User: The target is antibiotic biosynthesis monooxygenase from Formicincola oecophyllae.

Target sequence: MPANAFTVIAEFATAAPSFKGFLKACQQDAAASLAHEKGGCLAFEVLVPDTHPSLDQQQEIMTRTVILHEVYKNRDAFLAHSQTPHFSAFEEAVAAFGANRISIRYLTQQPPL

Starting binder: SKEKKKILIELLESNIDSVEILKEKFKKLLELYKDSDMYESLKDSYQVAEENENDEEVFKDMKQQFKNFVRVLLKRQ

Predicted starting complex, target first:
Amino acid sequence: MPANAFTVIAEFATAAPSFKGFLKACQQDAAASLAHEKGGCLAFEVLVPDTHPSLDQQQEIMTRTVILHEVYKNRDAFLAHSQTPHFSAFEEAVAAFGANRISIRYLTQQPPL
Amino acid sequence: SKEKKKILIELLESNIDSVEILKEKFKKLLELYKDSDMYESLKDSYQVAEENENDEEVFKDMKQQFKNFVRVLLKRQ
Repeated sequence: MPANAFTVIAEFATAAPSFKGFLKACQQDAAASLAHEKGGCLAFEVLVPDTHPSLDQQQEIMTRTVILHEVYKNRDAFLAHSQTPHFSAFEEAVAAFGANRISIRYLTQQPPL
Repeated sequence: SKEKKKILIELLESNIDSVEILKEKFKKLLELYKDSDMYESLKDSYQVAEENENDEEVFKDMKQQFKNFVRVLLKRQ
């Protein structure tokens, strides 16, 4: 992991019938980002909520939620990502599936000790 | 094209009072966009409406989703 990698964490929710299609659109954006940004996208992970593996208490899972964890070589790589055709296609999918972006965070990876 | 735009406007303005009408309109959209990068998303959405045709909450959600797709496709025109 390069020092100071530019990281994005974004969270989206959909209605139940839209979830599977939206999840697939997120997976397509991930694959395109890893394949078509000339190494600028270092990671693009599509995550759904889960629970603690051993706590048996009734935990509410935030269903119909997708979390994107994206890592870019630097800020310029993220800006390049935002100008790709697959980024535009993802923005269209957000609109088409009625996904609501609950939050987005921009972060700087700190180097390991 | 102007022809696709007119069809999309008609679809957006249509009354969708039943699952049967919703499925009919989805099929029309699928046929019109069979070569589009949106085709697979449209097909997946049609399948949800088809598999859940007796669920009123799904019908309401899928009606809204149909209109969302039409609006996205109109913006492309």

All structures and binding changes here are computational predictions, not laboratory measurements.

What does M38F do in the binder's third helix?

Advisor: It scores below the starting design, which remains the current lead. M38 only grazes the target's A96, whereas phenylalanine rests against it. The closer contact brings no benefit, perhaps because a rigid ring adapts less well here than flexible methionine.

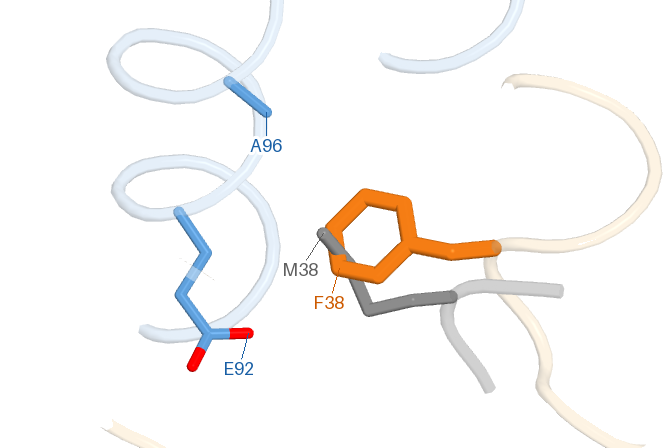
M38F beside target E92 and A96, with the old side chain in gray, the new one in orange and target residues in blue. Only one of the repeated predictions is pictured each time, with dashes for its possible hydrogen bonds; the text counts only contacts that most of the models share.

User: What about S36P, in the binder loop just before that helix?

Advisor: S36P is predicted to be very harmful and is dropped. S36 has no consistent contact with the target, yet with proline the binder cannot be placed reliably. Proline restricts the backbone, so it may distort the loop leading into the third helix.

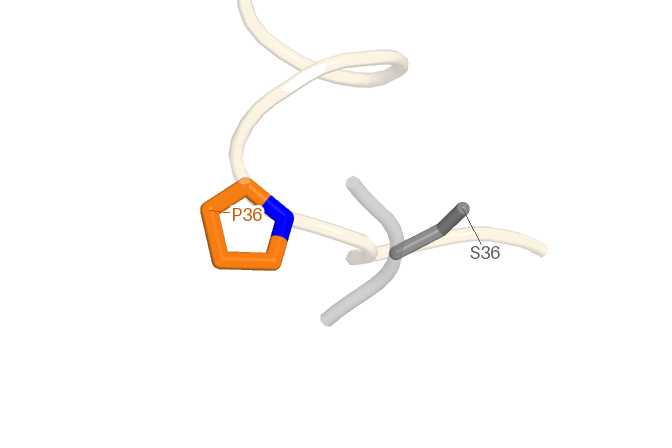
S36P laid onto the earlier design's pose, with no target residue close enough to draw.

User: How does N68E fare in the binder's fourth helix?

Advisor: It scores far below the current lead. N68 lies against the target's A96, and glutamate leaves the binding arrangement uncertain. A longer, charged side chain may be hard to accommodate beside that small nonpolar residue.

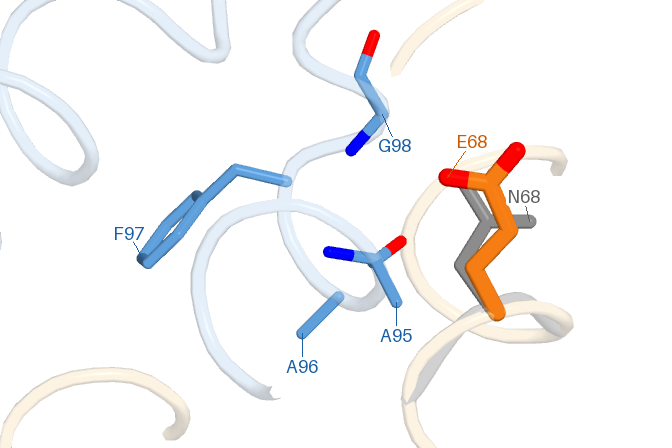
N68E laid onto the earlier design's pose, near target A95, A96, F97 and G98.

User: And D44A, in the third helix?

Advisor: This substitution is expected to reduce affinity sharply, so aspartate stays. D44 forms a salt bridge with the target's K24, which alanine cannot do, and the variant has no dependable bound position. That suggests the charge pair helps anchor the binder.

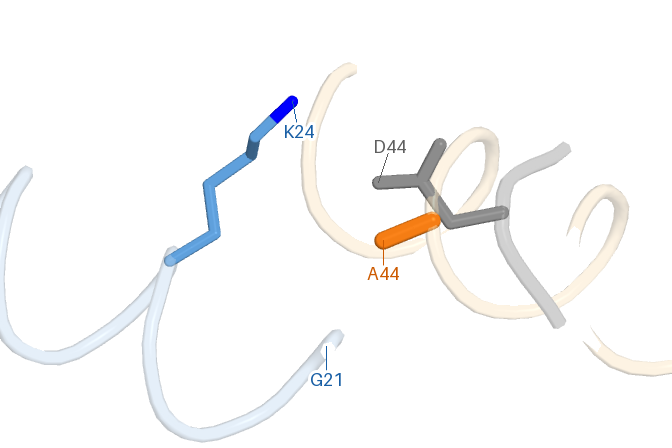
D44A with target G21 and K24.

User: What happens with V48L, one turn along?

Advisor: The design scores well below the current lead. V48 sits against the ring of the target's P17, but with leucine no convincing complex emerges. Both side chains are hydrophobic, so leucine's extra reach or different branching is the likelier problem.

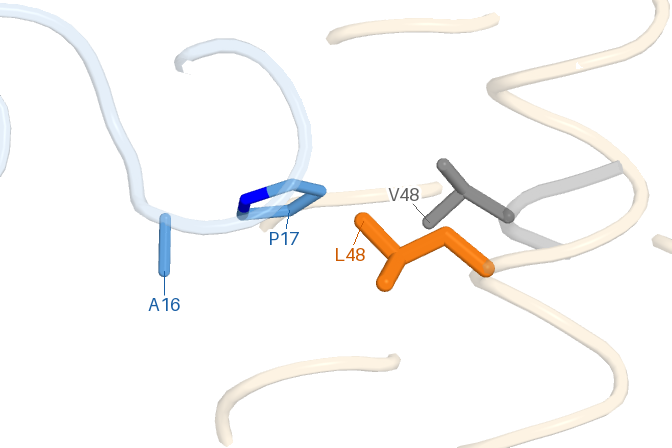
V48L with target A16 and P17.

User: How does M38Y compare with the current lead?

Advisor: It is predicted to be strongly harmful. Methionine's glancing contact with the target's A96 gives way to an uncertain placement of the whole binder. Tyrosine fares worse than phenylalanine, possibly because its hydroxyl adds length and needs a hydrogen-bond partner.

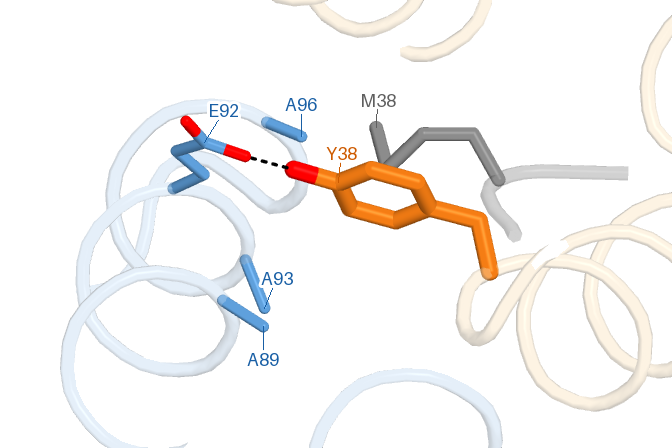
M38Y with target A89, E92, A93 and A96.

User: What does A49V do in the third helix?

Advisor: A49V is expected to enhance affinity, and this design becomes the current lead. Neither alanine nor valine touches the target consistently, so contacts do not explain the gain. The larger side chain might improve packing within the binder.

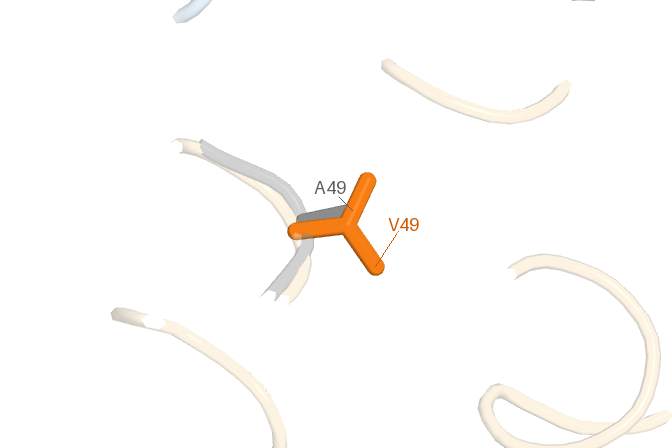
A49V, with no target residue close enough to draw.

User: With A49V carried forward, what about D61L in the fourth helix?

Advisor: It scores below the current lead and is set aside. Leucine meets the target's A15 and P17, as aspartate does, but the binder's neighbouring M62 loses its contact with P17. Leucine's bulk may shift how the helix sits on this patch.

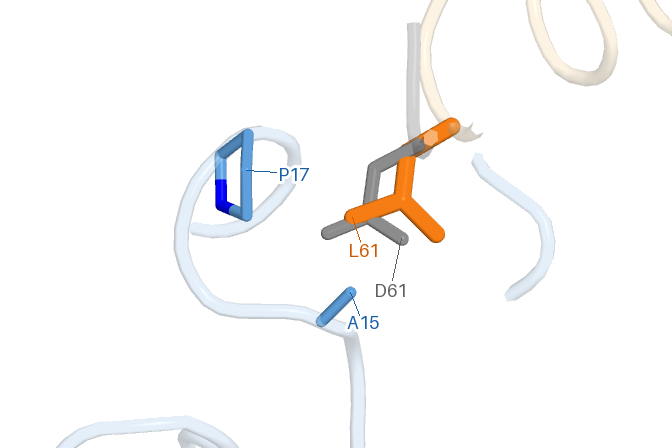
D61L with target A15 and P17.

User: How does N68L turn out?

Advisor: A large reduction in affinity is expected. Asparagine rests on the target's A96, while the leucine design finds no reliable fit. Leucine is uncharged, so charge alone cannot account for both this result and that of N68E.

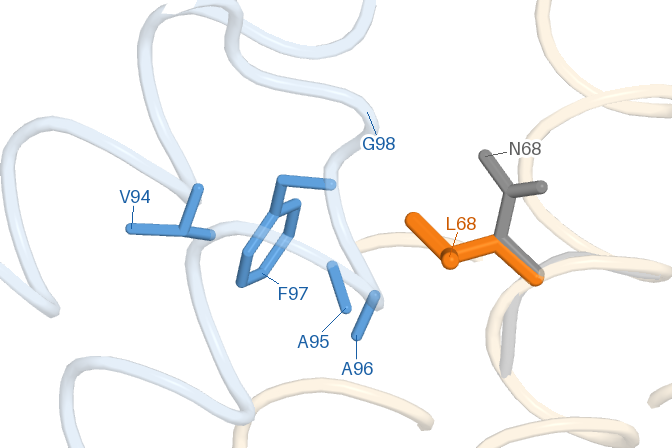
N68L laid onto the earlier design's pose, near target V94 through G98.

User: And Q65F, also in the fourth helix?

Advisor: Q65F is predicted to be very harmful. Q65 both hydrogen-bonds to the target's S18 and lies against its F97. Phenylalanine could in principle pair with that aromatic ring, but it cannot supply the hydrogen bond, which may be why the binder's placement becomes doubtful.

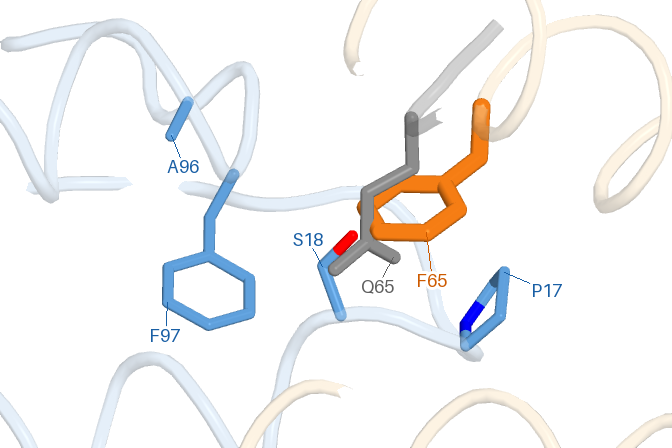
Q65F with target P17, S18, A96 and F97.

User: What is the prediction for N68H?

Advisor: It scores far below the current lead. In place of asparagine's contact with the target's A96, there is no well-defined interface. Histidine can still form hydrogen bonds, so polarity alone seems insufficient, and its ring may be too large.

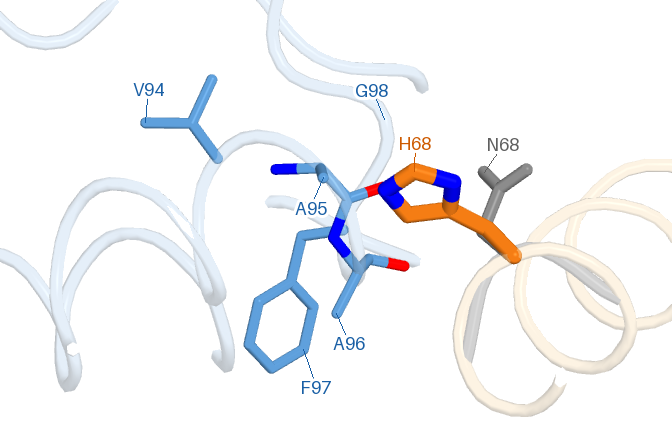
N68H laid onto the earlier design's pose, near target V94 through G98.

User: What about D61N?

Advisor: This substitution is predicted to be helpful and joins A49V in the current lead. Asparagine keeps the contact with the target's P17, gives up the one with A15 and gains a hydrogen bond to S18. The benefit could come from that bond or from removing a charge beside nonpolar residues with little change in size.

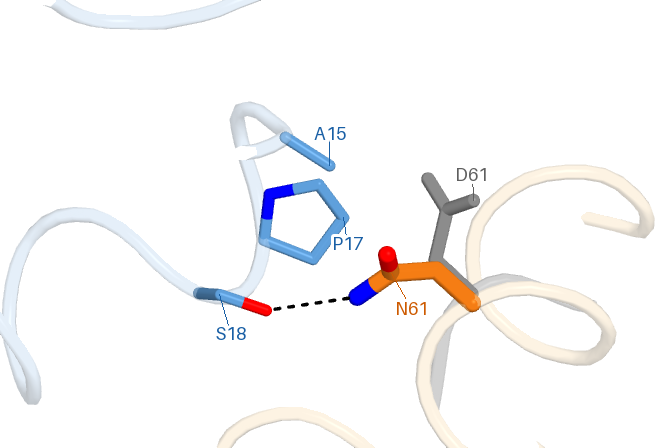
D61N with target A15, P17 and S18.

User: How does M38F behave on this new background?

Advisor: It scores below the current lead, so methionine stays. Phenylalanine presses against the target's E92 and A96, where methionine only brushes A96. Again, more contact from an aromatic ring here does not mean better predicted binding.

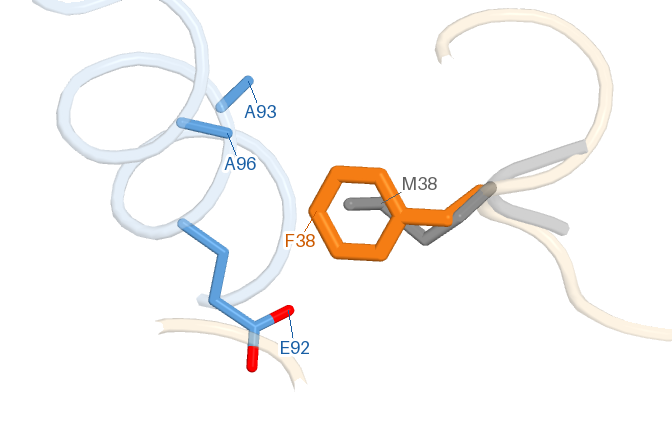
M38F with target E92, A93 and A96.

User: What does V48T do?

Advisor: V48T is expected to reduce affinity and is not kept. Threonine touches the target's P17 as valine does, and the binder's D44 gains packing against the target's K24. Threonine resembles valine in shape, so the cost may lie in placing a hydroxyl beside the nonpolar proline ring.

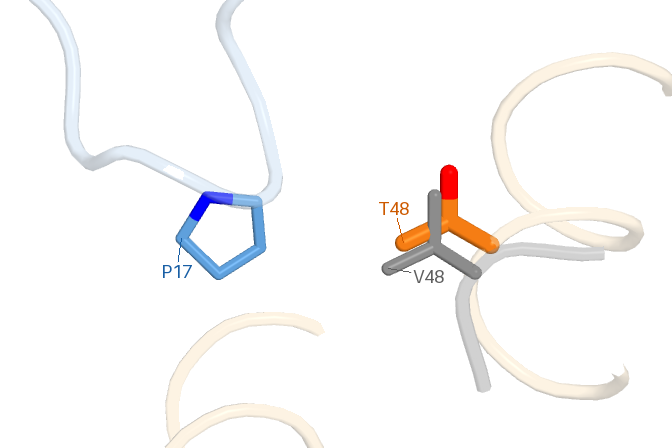
V48T with target P17.

User: And N61V?

Advisor: The design scores above the current lead and replaces it. Valine gives up the hydrogen bond to the target's S18, keeps the P17 contact and restores the one with A15, so that bond is dispensable. Taken together, aspartate, leucine, asparagine and valine suggest a preference for a compact, uncharged side chain, with valine covering the nonpolar patch without leucine's reach.

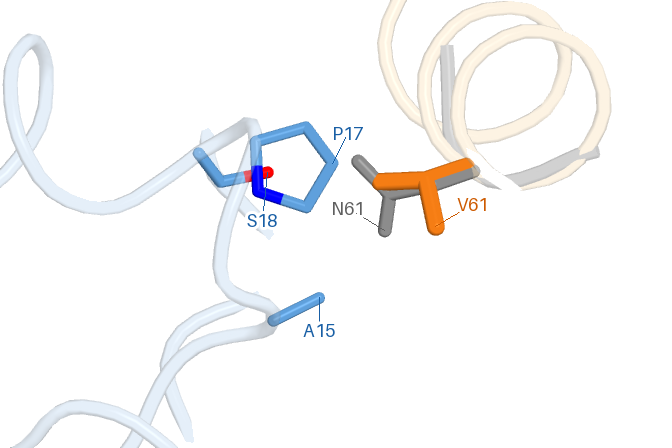
N61V with target A15, P17 and S18.

User: With V49 and V61 in the binder, what about the loop substitution D37A?

Advisor: It is predicted to be harmful and is dropped. Neither residue has a lasting target contact, although the binder's V48 regains a contact with the target's P17 that the current lead lacks. The contacts leave the decline unexplained.

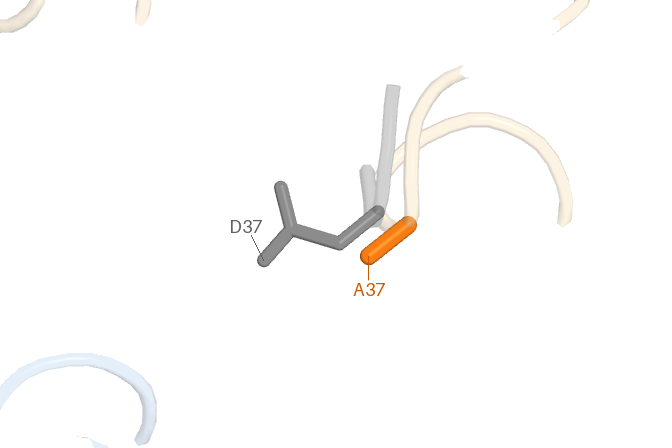
D37A, with no target residue close enough to draw.

User: How does N68K fare?

Advisor: It is expected to reduce affinity greatly. Asparagine sits against the target's A96, whereas long, positively charged lysine leaves the bound position unresolved. Acidic, hydrophobic, aromatic and basic replacements all fare badly here, which points to a need for asparagine's small size or particular geometry.

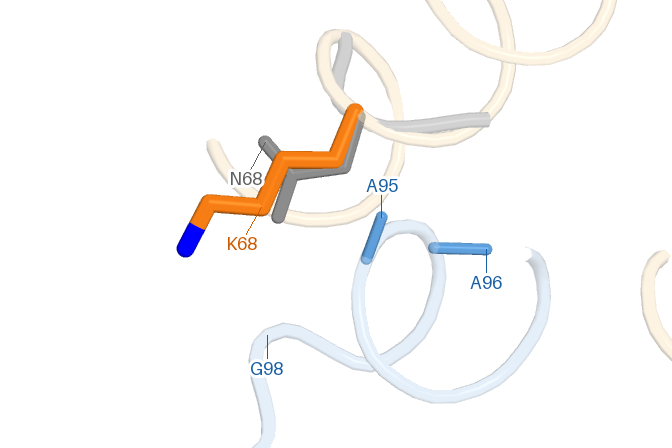
N68K with target A95, A96 and G98.

User: Which design is best overall, and what does this target want from a binder?

Advisor: The best design carries A49V and D61V, the latter reached through D61N. It scores far above the start, and its interface is predicted with confidence.

Final binder: SKEKKKILIELLESNIDSVEILKEKFKKLLELYKDSDMYESLKDSYQVVEENENDEEVFKVMKQQFKNFVRVLLKRQ

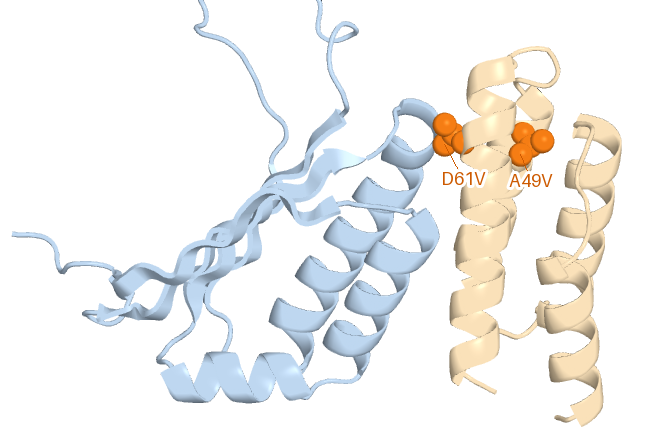
The final complex, with the target in pale blue, the binder in pale orange and the changed side chains, V49 and V61, as orange spheres.

The predictions favor a largely nonpolar interface supported by a few specific polar pairs. The binder's V58 and V61 cover the target's P17, with V61 also reaching A15. Binder residues S41, Q65, N68, F69 and V72 cover the target's helical patch of E92, A95, A96 and F97. The binder's D44 and R76 form salt bridges with the target's K24 and E92, respectively, and its Q65 hydrogen-bonds to the target's S18. The roles of S41, V58, F69, V72 and R76 rest on modelled contacts alone, since none is substituted.

At the binder positions that are varied, the predictions favor aspartate at 44, glutamine at 65, asparagine at 68 and compact, nonpolar valine at 61. They also favor valine at 48 and 49, although neither is a steady contact in the final complex. They disfavor aromatic rings at 38 and 65, leucine at 48 and 61, threonine at 48, larger side chains at 68, loss of the acid at 44, and the loop substitutions S36P and D37A.